# Reading a helical binder against a YlbF family regulator

The surface covered here is a largely greasy patch built from several helices of the target, with aliphatic and aromatic side chains in most places and charged ones among them. The target is a YlbF family regulator from Kandleria, and the chain shown may be only one domain of it. The binder is a 68-residue minibinder made of three helices.

Nothing below was measured: the structures and the effects of every replacement are computed predictions, and whether any of these designs binds is unknown.

Target sequence: MIYDLVADFVSSLKDEDIYKTYIEARQRVVSHETLSREIRTLERYRDEKEALSQYGEYANTKELDEKISKQRLLIDSYEEMREYRKALLDLNNYLDELNSIIFANISDELVLGRMGKIYARHRR

Starting binder, the first baseline: SAAEAARAILALVRDPELSDAEKVRVLRRYVEEVARALREDDDGFKDELVEQIIRKAEAELEEYIRRN

Modelled complex:
Amino acid sequence: MIYDLVADFVSSLKDEDIYKTYIEARQRVVSHETLSREIRTLERYRDEKEALSQYGEYANTKELDEKISKQRLLIDSYEEMREYRKALLDLNNYLDELNSIIFANISDELVLGRMGKIYARHRR
Amino acid sequence: SAAEAARAILALVRDPELSDAEKVRVLRRYVEEVARALREDDDGFKDELVEQIIRKAEAELEEYIRRN
Repeated sequence: MIYDLVADFVSSLKDEDIYKTYIEARQRVVSHETLSREIRTLERYRDEKEALSQYGEYANTKELDEKISKQRLLIDSYEEMREYRKALLDLNNYLDELNSIIFANISDELVLGRMGKIYARHRR
Repeated sequence: SAAEAARAILALVRDPELSDAEKVRVLRRYVEEVARALREDDDGFKDELVEQIIRKAEAELEEYIRRN
């Protein structure tokens, strides 16, 4: 019984348009050869920075930080990447709402406070 | 919808006949299954926002456990 409700939640989430939009946008990024190559370049820069940090907090990473920043701007200039970022941000905000439905409303005191605000702003 | 499914989980967790341990198990499974689903569909992309969503949910569970 209990595990059925959680499985139902995950299934329901994956059927929602906001989730499907995220998956489709992600697929367009993954299947874009040039964009994917630029993302792998960013990953290499990040790996190089991680390796340098093993020499302690005094390792100079300034040149690598500049390369990372420029590479992120290049990646974000692709329409496919902008669409992916928008879809992911929308999904993140939706998941925050879903988590709040559960965790923010467990306590009766919290529910009563939220109901007061909800009534003041019109209810769904 | 996912919102309706979330409300069903909330209703279960608010059931006074469920023990605190049972409530924790439901909430832990929720967090674990959401995390698993997002990571599987991430397919190794390792987006920081996905991990932030998961960490937020884990923090809510830890806070609930600490208070109850």

In the starting model, helix 1 of the binder lies along the target's Leu5, Phe9 and Ile102, with Ile9 touching all three. Helix 2 adds Tyr30, which packs on Phe9, Ile102 and Phe103 and hydrogen-bonds to Asn99. The loop before helix 3 brings Phe45 and Asp47 to the target's Arg26, Tyr84 and Arg85. Helix 3 then runs past Leu88, Asn92 and Phe103. Each round below is compared with the baseline at that point.

## Helix 2 and the loop after it

Round 1 was D20H, near the start of binder helix 2. Asp20 had no steady contact with the target. The replacement ranked about level with the baseline, which stayed as it was. His20 found no steady partner either, so a change of charge here probably had little to act on. Elsewhere, the backbone of binder Asp41 gained a hydrogen bond to target Arg26.

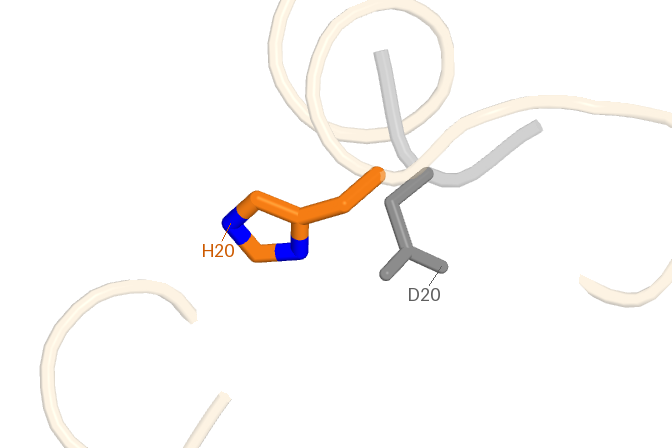
D20H in close-up, old side chain gray and new one orange, with no target residue near enough to be drawn in blue. Here and below, any dashes link polar atoms that lie close in one sampled model; the text counts only contacts that most of the models share.

Round 2 joined two replacements, L38N + F45L. Leu38, late in helix 2, packed on the target's Tyr19 and Leu95; Phe45, in the loop, packed on Arg26, Val29, Ile39 and Tyr84. The pair underperformed the baseline in silico by a large margin and was dropped. Asn38 made no steady contact. Leu45 kept much of its neighborhood but lost Ile39. Trading a greasy side chain for a polar one and an aromatic ring for a smaller group plausibly weakened the packing, though the pair cannot show which mattered more.

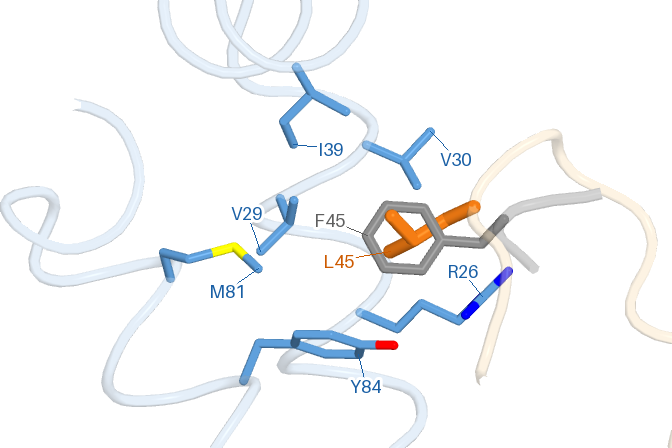
F45L beside the target's Arg26, Val29, Val30, Ile39, Met81 and Tyr84.

Round 3 was E40G, in the loop just after helix 2, where Glu40 had no steady target contact. The calculation favored it plainly, and Gly40 was carried forward into a new baseline. Gly40 itself only brushed target Ile23. The other gains were in helix 2: Glu33 reached Val10, Val34 reached Leu95 and Ala37 reached Tyr19, while Ala2 in helix 1 lost Leu98. Glycine is the most flexible residue, which may have let the helix settle more closely, but the contacts alone do not prove it.

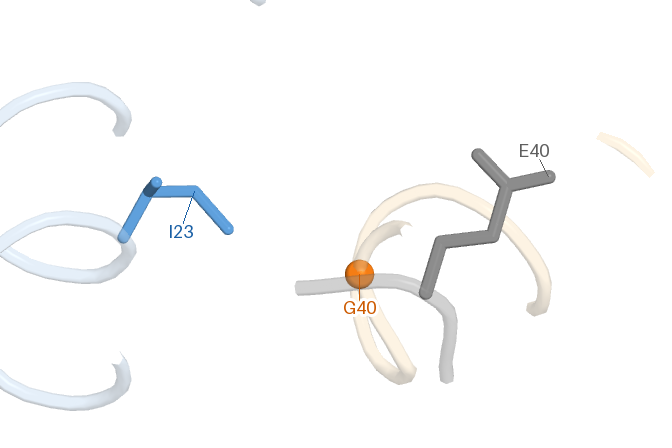
E40G near target Ile23, with the old binder laid onto the new pose.

## Helix 1 and its neighbors

Round 4 tried L12I + A37Q. Leu12, in helix 1, packed on the target's Ile2 and Leu5. Ala37, in helix 2, packed on Tyr19, and its backbone hydrogen-bonded to the same residue. Computed affinity went down, so the baseline held. Ile12 kept Leu5 but not Ile2, while Gln37 touched Val10 and Tyr19 and still hydrogen-bonded to Tyr19. Binder Asp43 even gained a salt bridge with Arg26, but Leu10 let go of Asn105 and Ile106. These mixed contacts do not explain the drop, and neither replacement can be singled out.

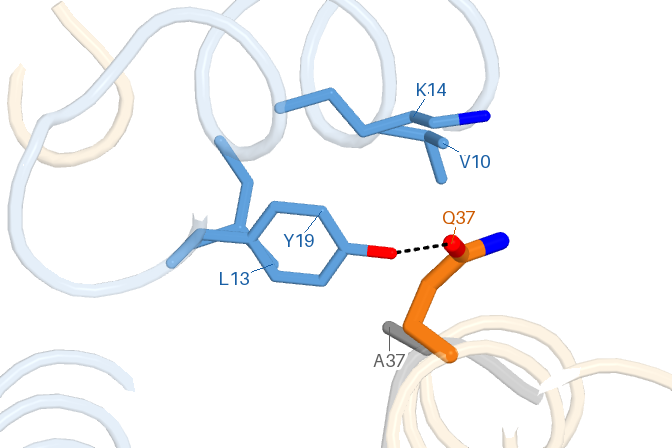
A37Q with the target's Val10, Leu13, Lys14 and Tyr19.

Round 5 was R7E + R14A, both in helix 1. Arg7 packed on target Ile101, and Arg14 lightly touched Asn105, Ile106 and Asp108. The pair was neither favored nor disfavored by the calculation, and the baseline was kept. Glu7 hydrogen-bonded to target Tyr119, and Ala3 and Glu4 also moved into contact with that residue. Ala14 touched nothing steadily, and Leu10 again lost Asn105 and Ile106. Gains and losses may simply have offset each other.

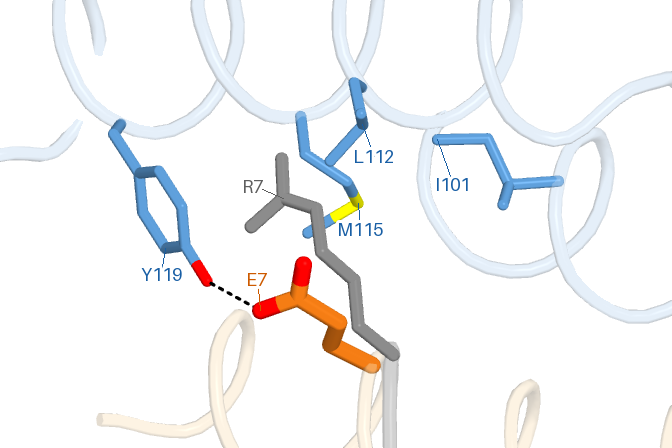
R7E near the target's Ile101, Leu112, Met115 and Tyr119.

## Charged positions on all three helices

Round 6 was E48Y, at the start of helix 3. Glu48 packed on target Arg46 and formed a salt bridge with it. The replacement ranked about equal to the baseline and was not carried forward. Tyr48 still packed on Arg46, without the salt bridge. An aromatic ring can lie well against an arginine side chain, which may have made up for the lost charge pair. Binder Asp42 also lost a hydrogen bond to target Gln27.

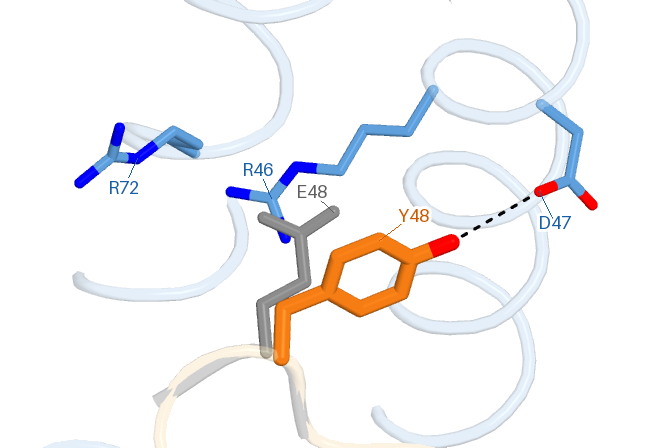
E48Y with the target's Arg46, Asp47 and Arg72.

Round 7 was R25Y, in helix 2, where Arg25 only grazed target Tyr3. Predicted binding was essentially unchanged, and the baseline stood. Tyr25 made no steady contact with the target, and the Asp42 bond to Gln27 was again absent. A side chain with so little contact to begin with probably had little to lose.

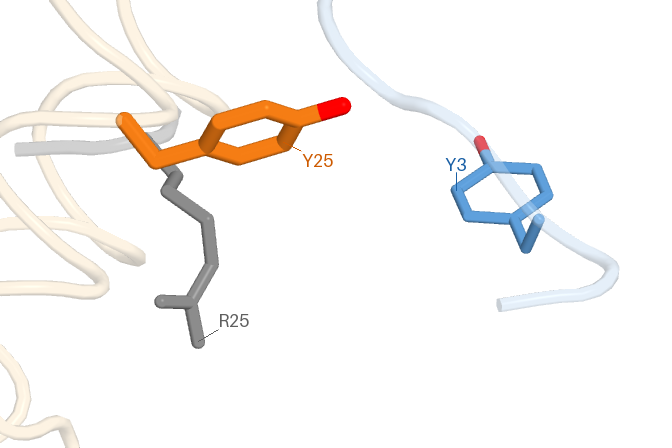
R25Y near target Tyr3.

Round 8 returned to helix 1 with R14F. Arg14 was still in light contact with Asn105, Ile106 and Asp108. This one ranked worse than the baseline and was discarded. Phe14 barely met Asn105, and Leu10 lost its own contact there. A likely reason is that a large greasy ring was placed where it found almost nothing to pack against.

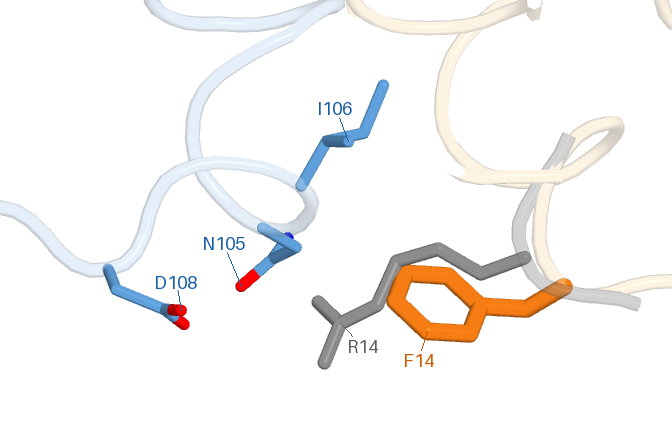
R14F with the target's Asn105, Ile106 and Asp108.

## The loop facing Tyr84 and Arg85

Round 9 was V13M + D47L. Val13, in helix 1, packed on target Ile106. Asp47, in the loop before helix 3, packed on Tyr84, hydrogen-bonded to it and formed a salt bridge with Arg85. Computed affinity fell, and the baseline was retained. Met13 still packed on Ile106; Leu47 packed on Ile39 and Tyr84 but could offer Arg85 no charge. Losing those polar contacts is a reasonable explanation, though the two replacements were never separated.

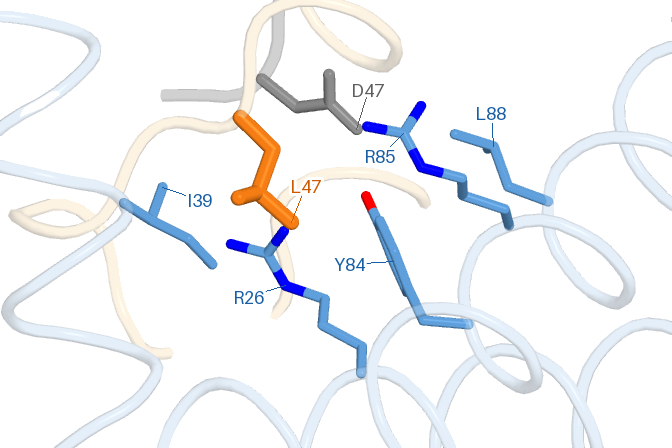
D47L with the target's Arg26, Ile39, Tyr84, Arg85 and Leu88.

Round 10 stayed in this loop with F45P + D47N. Phe45 packed on Arg26, Val29, Val30, Ile39 and Tyr84, and its backbone hydrogen-bonded to Arg26. Asp47 held Tyr84 and Arg85 as before. The calculation disfavored the pair, which went no further. Pro45 kept only Ile39, and Asn47 lightly touched Tyr84 and Leu88. The likely cost is the lost aromatic packing together with the lost negative charge, in proportions this round cannot give.

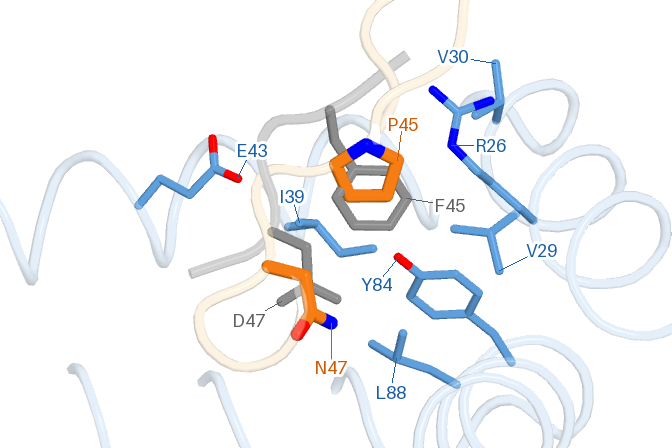
F45P + D47N with the target's Arg26, Val29, Val30, Ile39, Glu43, Tyr84 and Leu88.

## The flanks of helices 1 and 2

Round 11 was E33A, in helix 2. Glu33 packed on the target's Val6 and Val10. The result was a near tie, and the baseline did not change. Ala33 only skimmed the same two valines. Glu33's charge had no partner there, so removing it probably cost little, even with less packing.

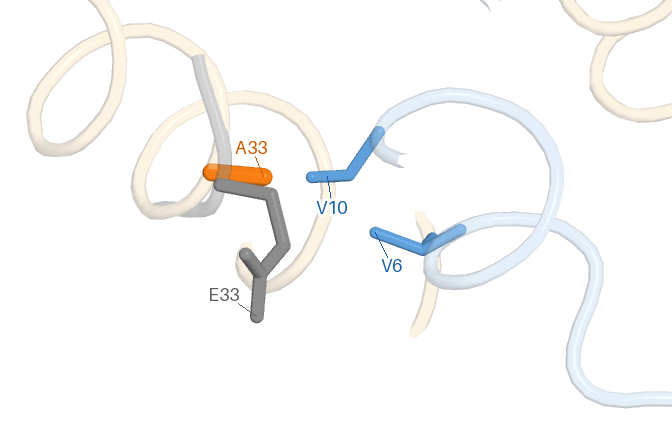
E33A with the target's Val6 and Val10.

Round 12 was R14L, again at the position where Arg14 lightly touched Asn105, Ile106 and Asp108. It neither outperformed nor underperformed the baseline in silico, and Arg14 stayed. Leu14 packed on target Glu109, and binder Tyr64 picked up Leu110. Leucine is smaller than phenylalanine and found a surface to rest on, which may be why it was tolerated here.

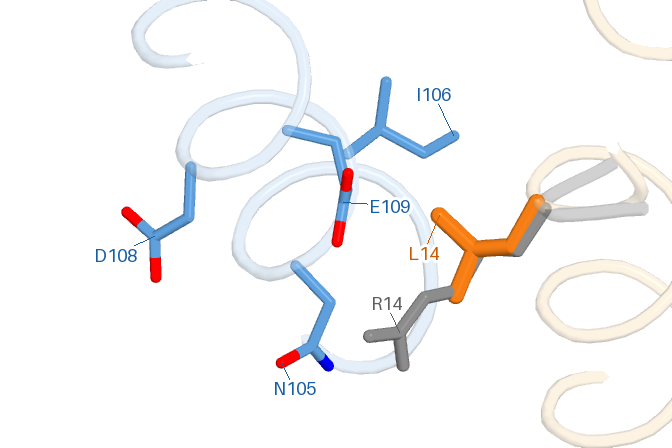
R14L with the target's Asn105, Ile106, Asp108 and Glu109.

Round 13 was L38A, in helix 2. Leu38 packed on the target's Leu91 and Leu95, and its backbone hydrogen-bonded to Tyr22. The replacement ranked about the same, leaving the baseline in place. Ala38 kept the backbone bond but lost the packing. Ala2 regained Leu98, and the side chain of Arg14 hydrogen-bonded to the backbone of Asn105, which may have helped to balance the loss.

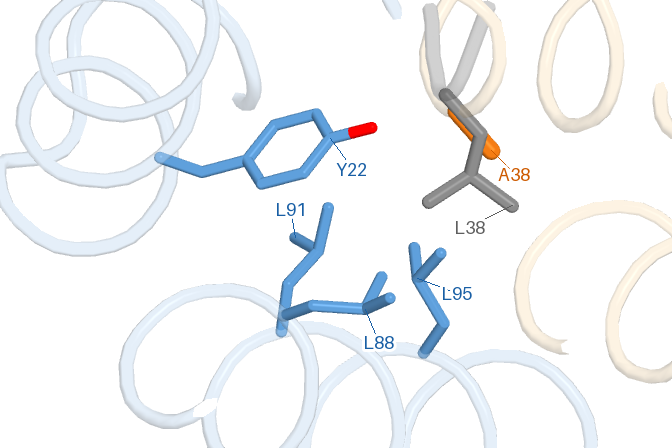
L38A with the target's Tyr22, Leu88, Leu91 and Leu95.

## Helix 3 and the facing charges

Round 14 was E48P + E60L, both in helix 3. Glu48 packed on target Arg46 and formed a salt bridge with it; Glu60 packed on Phe103. The pair ranked plainly better, and both replacements joined Gly40 in a new baseline. Pro48 hardly touched Arg46, but Leu60 packed on both Asn99 and Phe103. A greasy side chain suits Phe103 better than a charged one, which may account for the gain, although Pro48 was never tested apart from it.

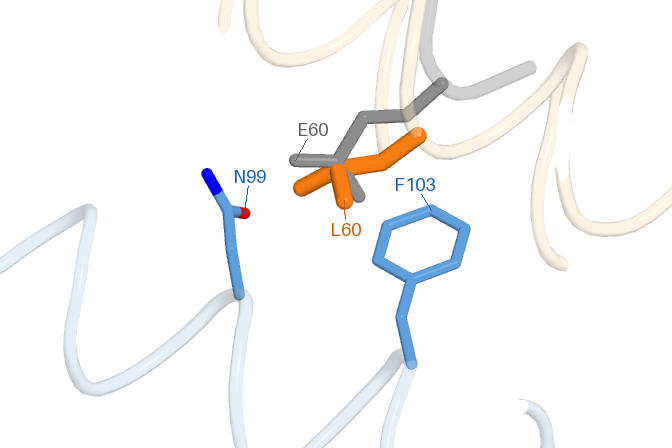
E60L with the target's Asn99 and Phe103.

Round 15 was E22P + K56Y. Glu22, in helix 2, barely reached target Ile2. Lys56, in helix 3, hydrogen-bonded to Asn92 and formed a salt bridge with Asp96. Predicted affinity held level, and the baseline was kept. Pro22 made no steady contact, Tyr56 only grazed Asp96, and Arg67 lost Ile106. The contacts suggest a loss that the ranking did not show, and they do not say why.

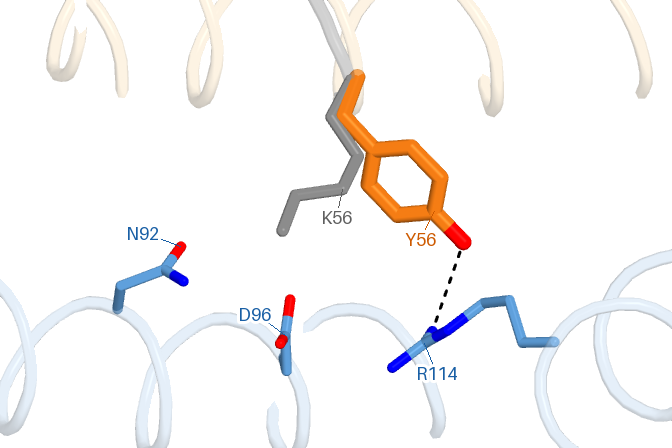
K56Y with the target's Asn92, Asp96 and Arg114.

Round 16 was L12A + K56R. Leu12 packed on Ile2 and Leu5, and Lys56 still held Asn92 and Asp96. Again the ranking hardly moved, and neither replacement was adopted. Ala12 only lightly touched Leu5, Arg56 only lightly touched Asn92 and Asp96, and Leu61 lost Phe103. Arginine preserves the positive charge, but the thinner contacts leave the tie unexplained.

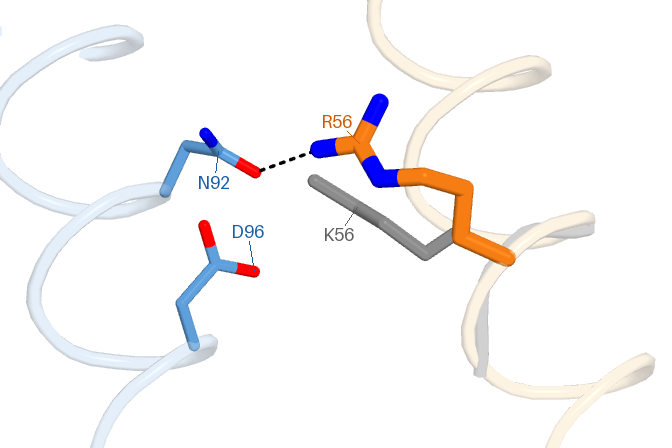
K56R with the target's Asn92 and Asp96.

Round 17 was R29N + D43Q. Arg29, in helix 2, packed on the target's Tyr3 and Val6. Asp43, in the loop, packed on Val30 and formed a salt bridge with Arg26. The pair matched the baseline without beating it, so it was set aside. Asn29 kept Val6 alone and Gln43 made no steady contact. Neighboring Asp42 took over both the salt bridge with Arg26 and the packing on Val30, which probably softened the change.

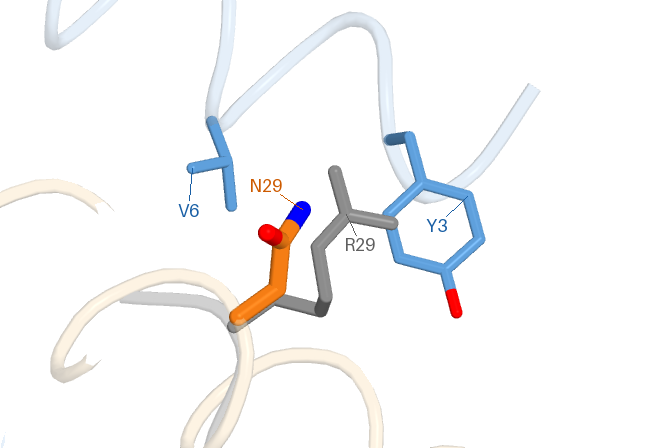
R29N with the target's Tyr3 and Val6.

## The final design

The best design is therefore the starting binder with E40G + E48P + E60L, predicted to rank far better than the start.

Final binder: SAAEAARAILALVRDPELSDAEKVRVLRRYVEEVARALRGDDDGFKDPLVEQIIRKAEALLEEYIRRN

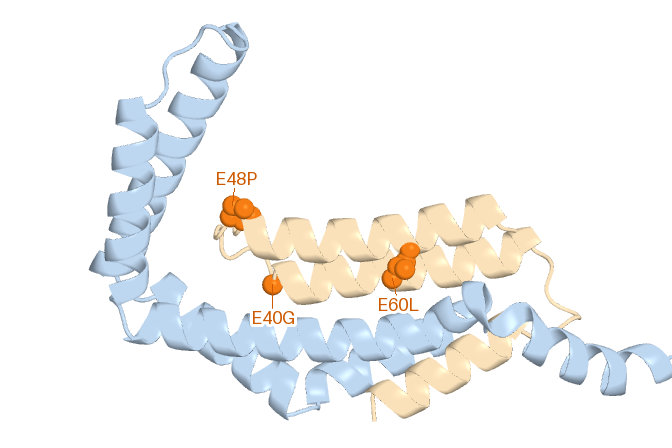
The whole final complex, target pale blue and binder pale orange, with the side chains that differ from the start as orange spheres.

## What this target wants from a binder

The predictions favor a greasy core flanked by well-placed charges. By contact, binder Ile9, Leu27 and Tyr30 carry much of that core against Phe9, Ile102 and Phe103, though none of them was varied. Position 60 appears to want a greasy side chain facing Phe103, with the caveat that Leu60 arrived together with Pro48.

In the loop, the safest choice is an aromatic residue at 45 and an acid at 47, facing Tyr84 and Arg85. Every replacement there ranked worse, but always as part of a pair. Glycine at 40 has the clearest support, having been tested alone.

Position 14 tolerated leucine alone and alanine in a pair, but not phenylalanine, so a bulky ring is best avoided there. Leu38 could shrink to alanine; asparagine appeared only in the pair that failed badly, so its own effect is unknown. Positions 20, 25 and 33 accepted single changes with little predicted effect, and 56 did so within pairs, which makes them reasonable places to adjust other properties.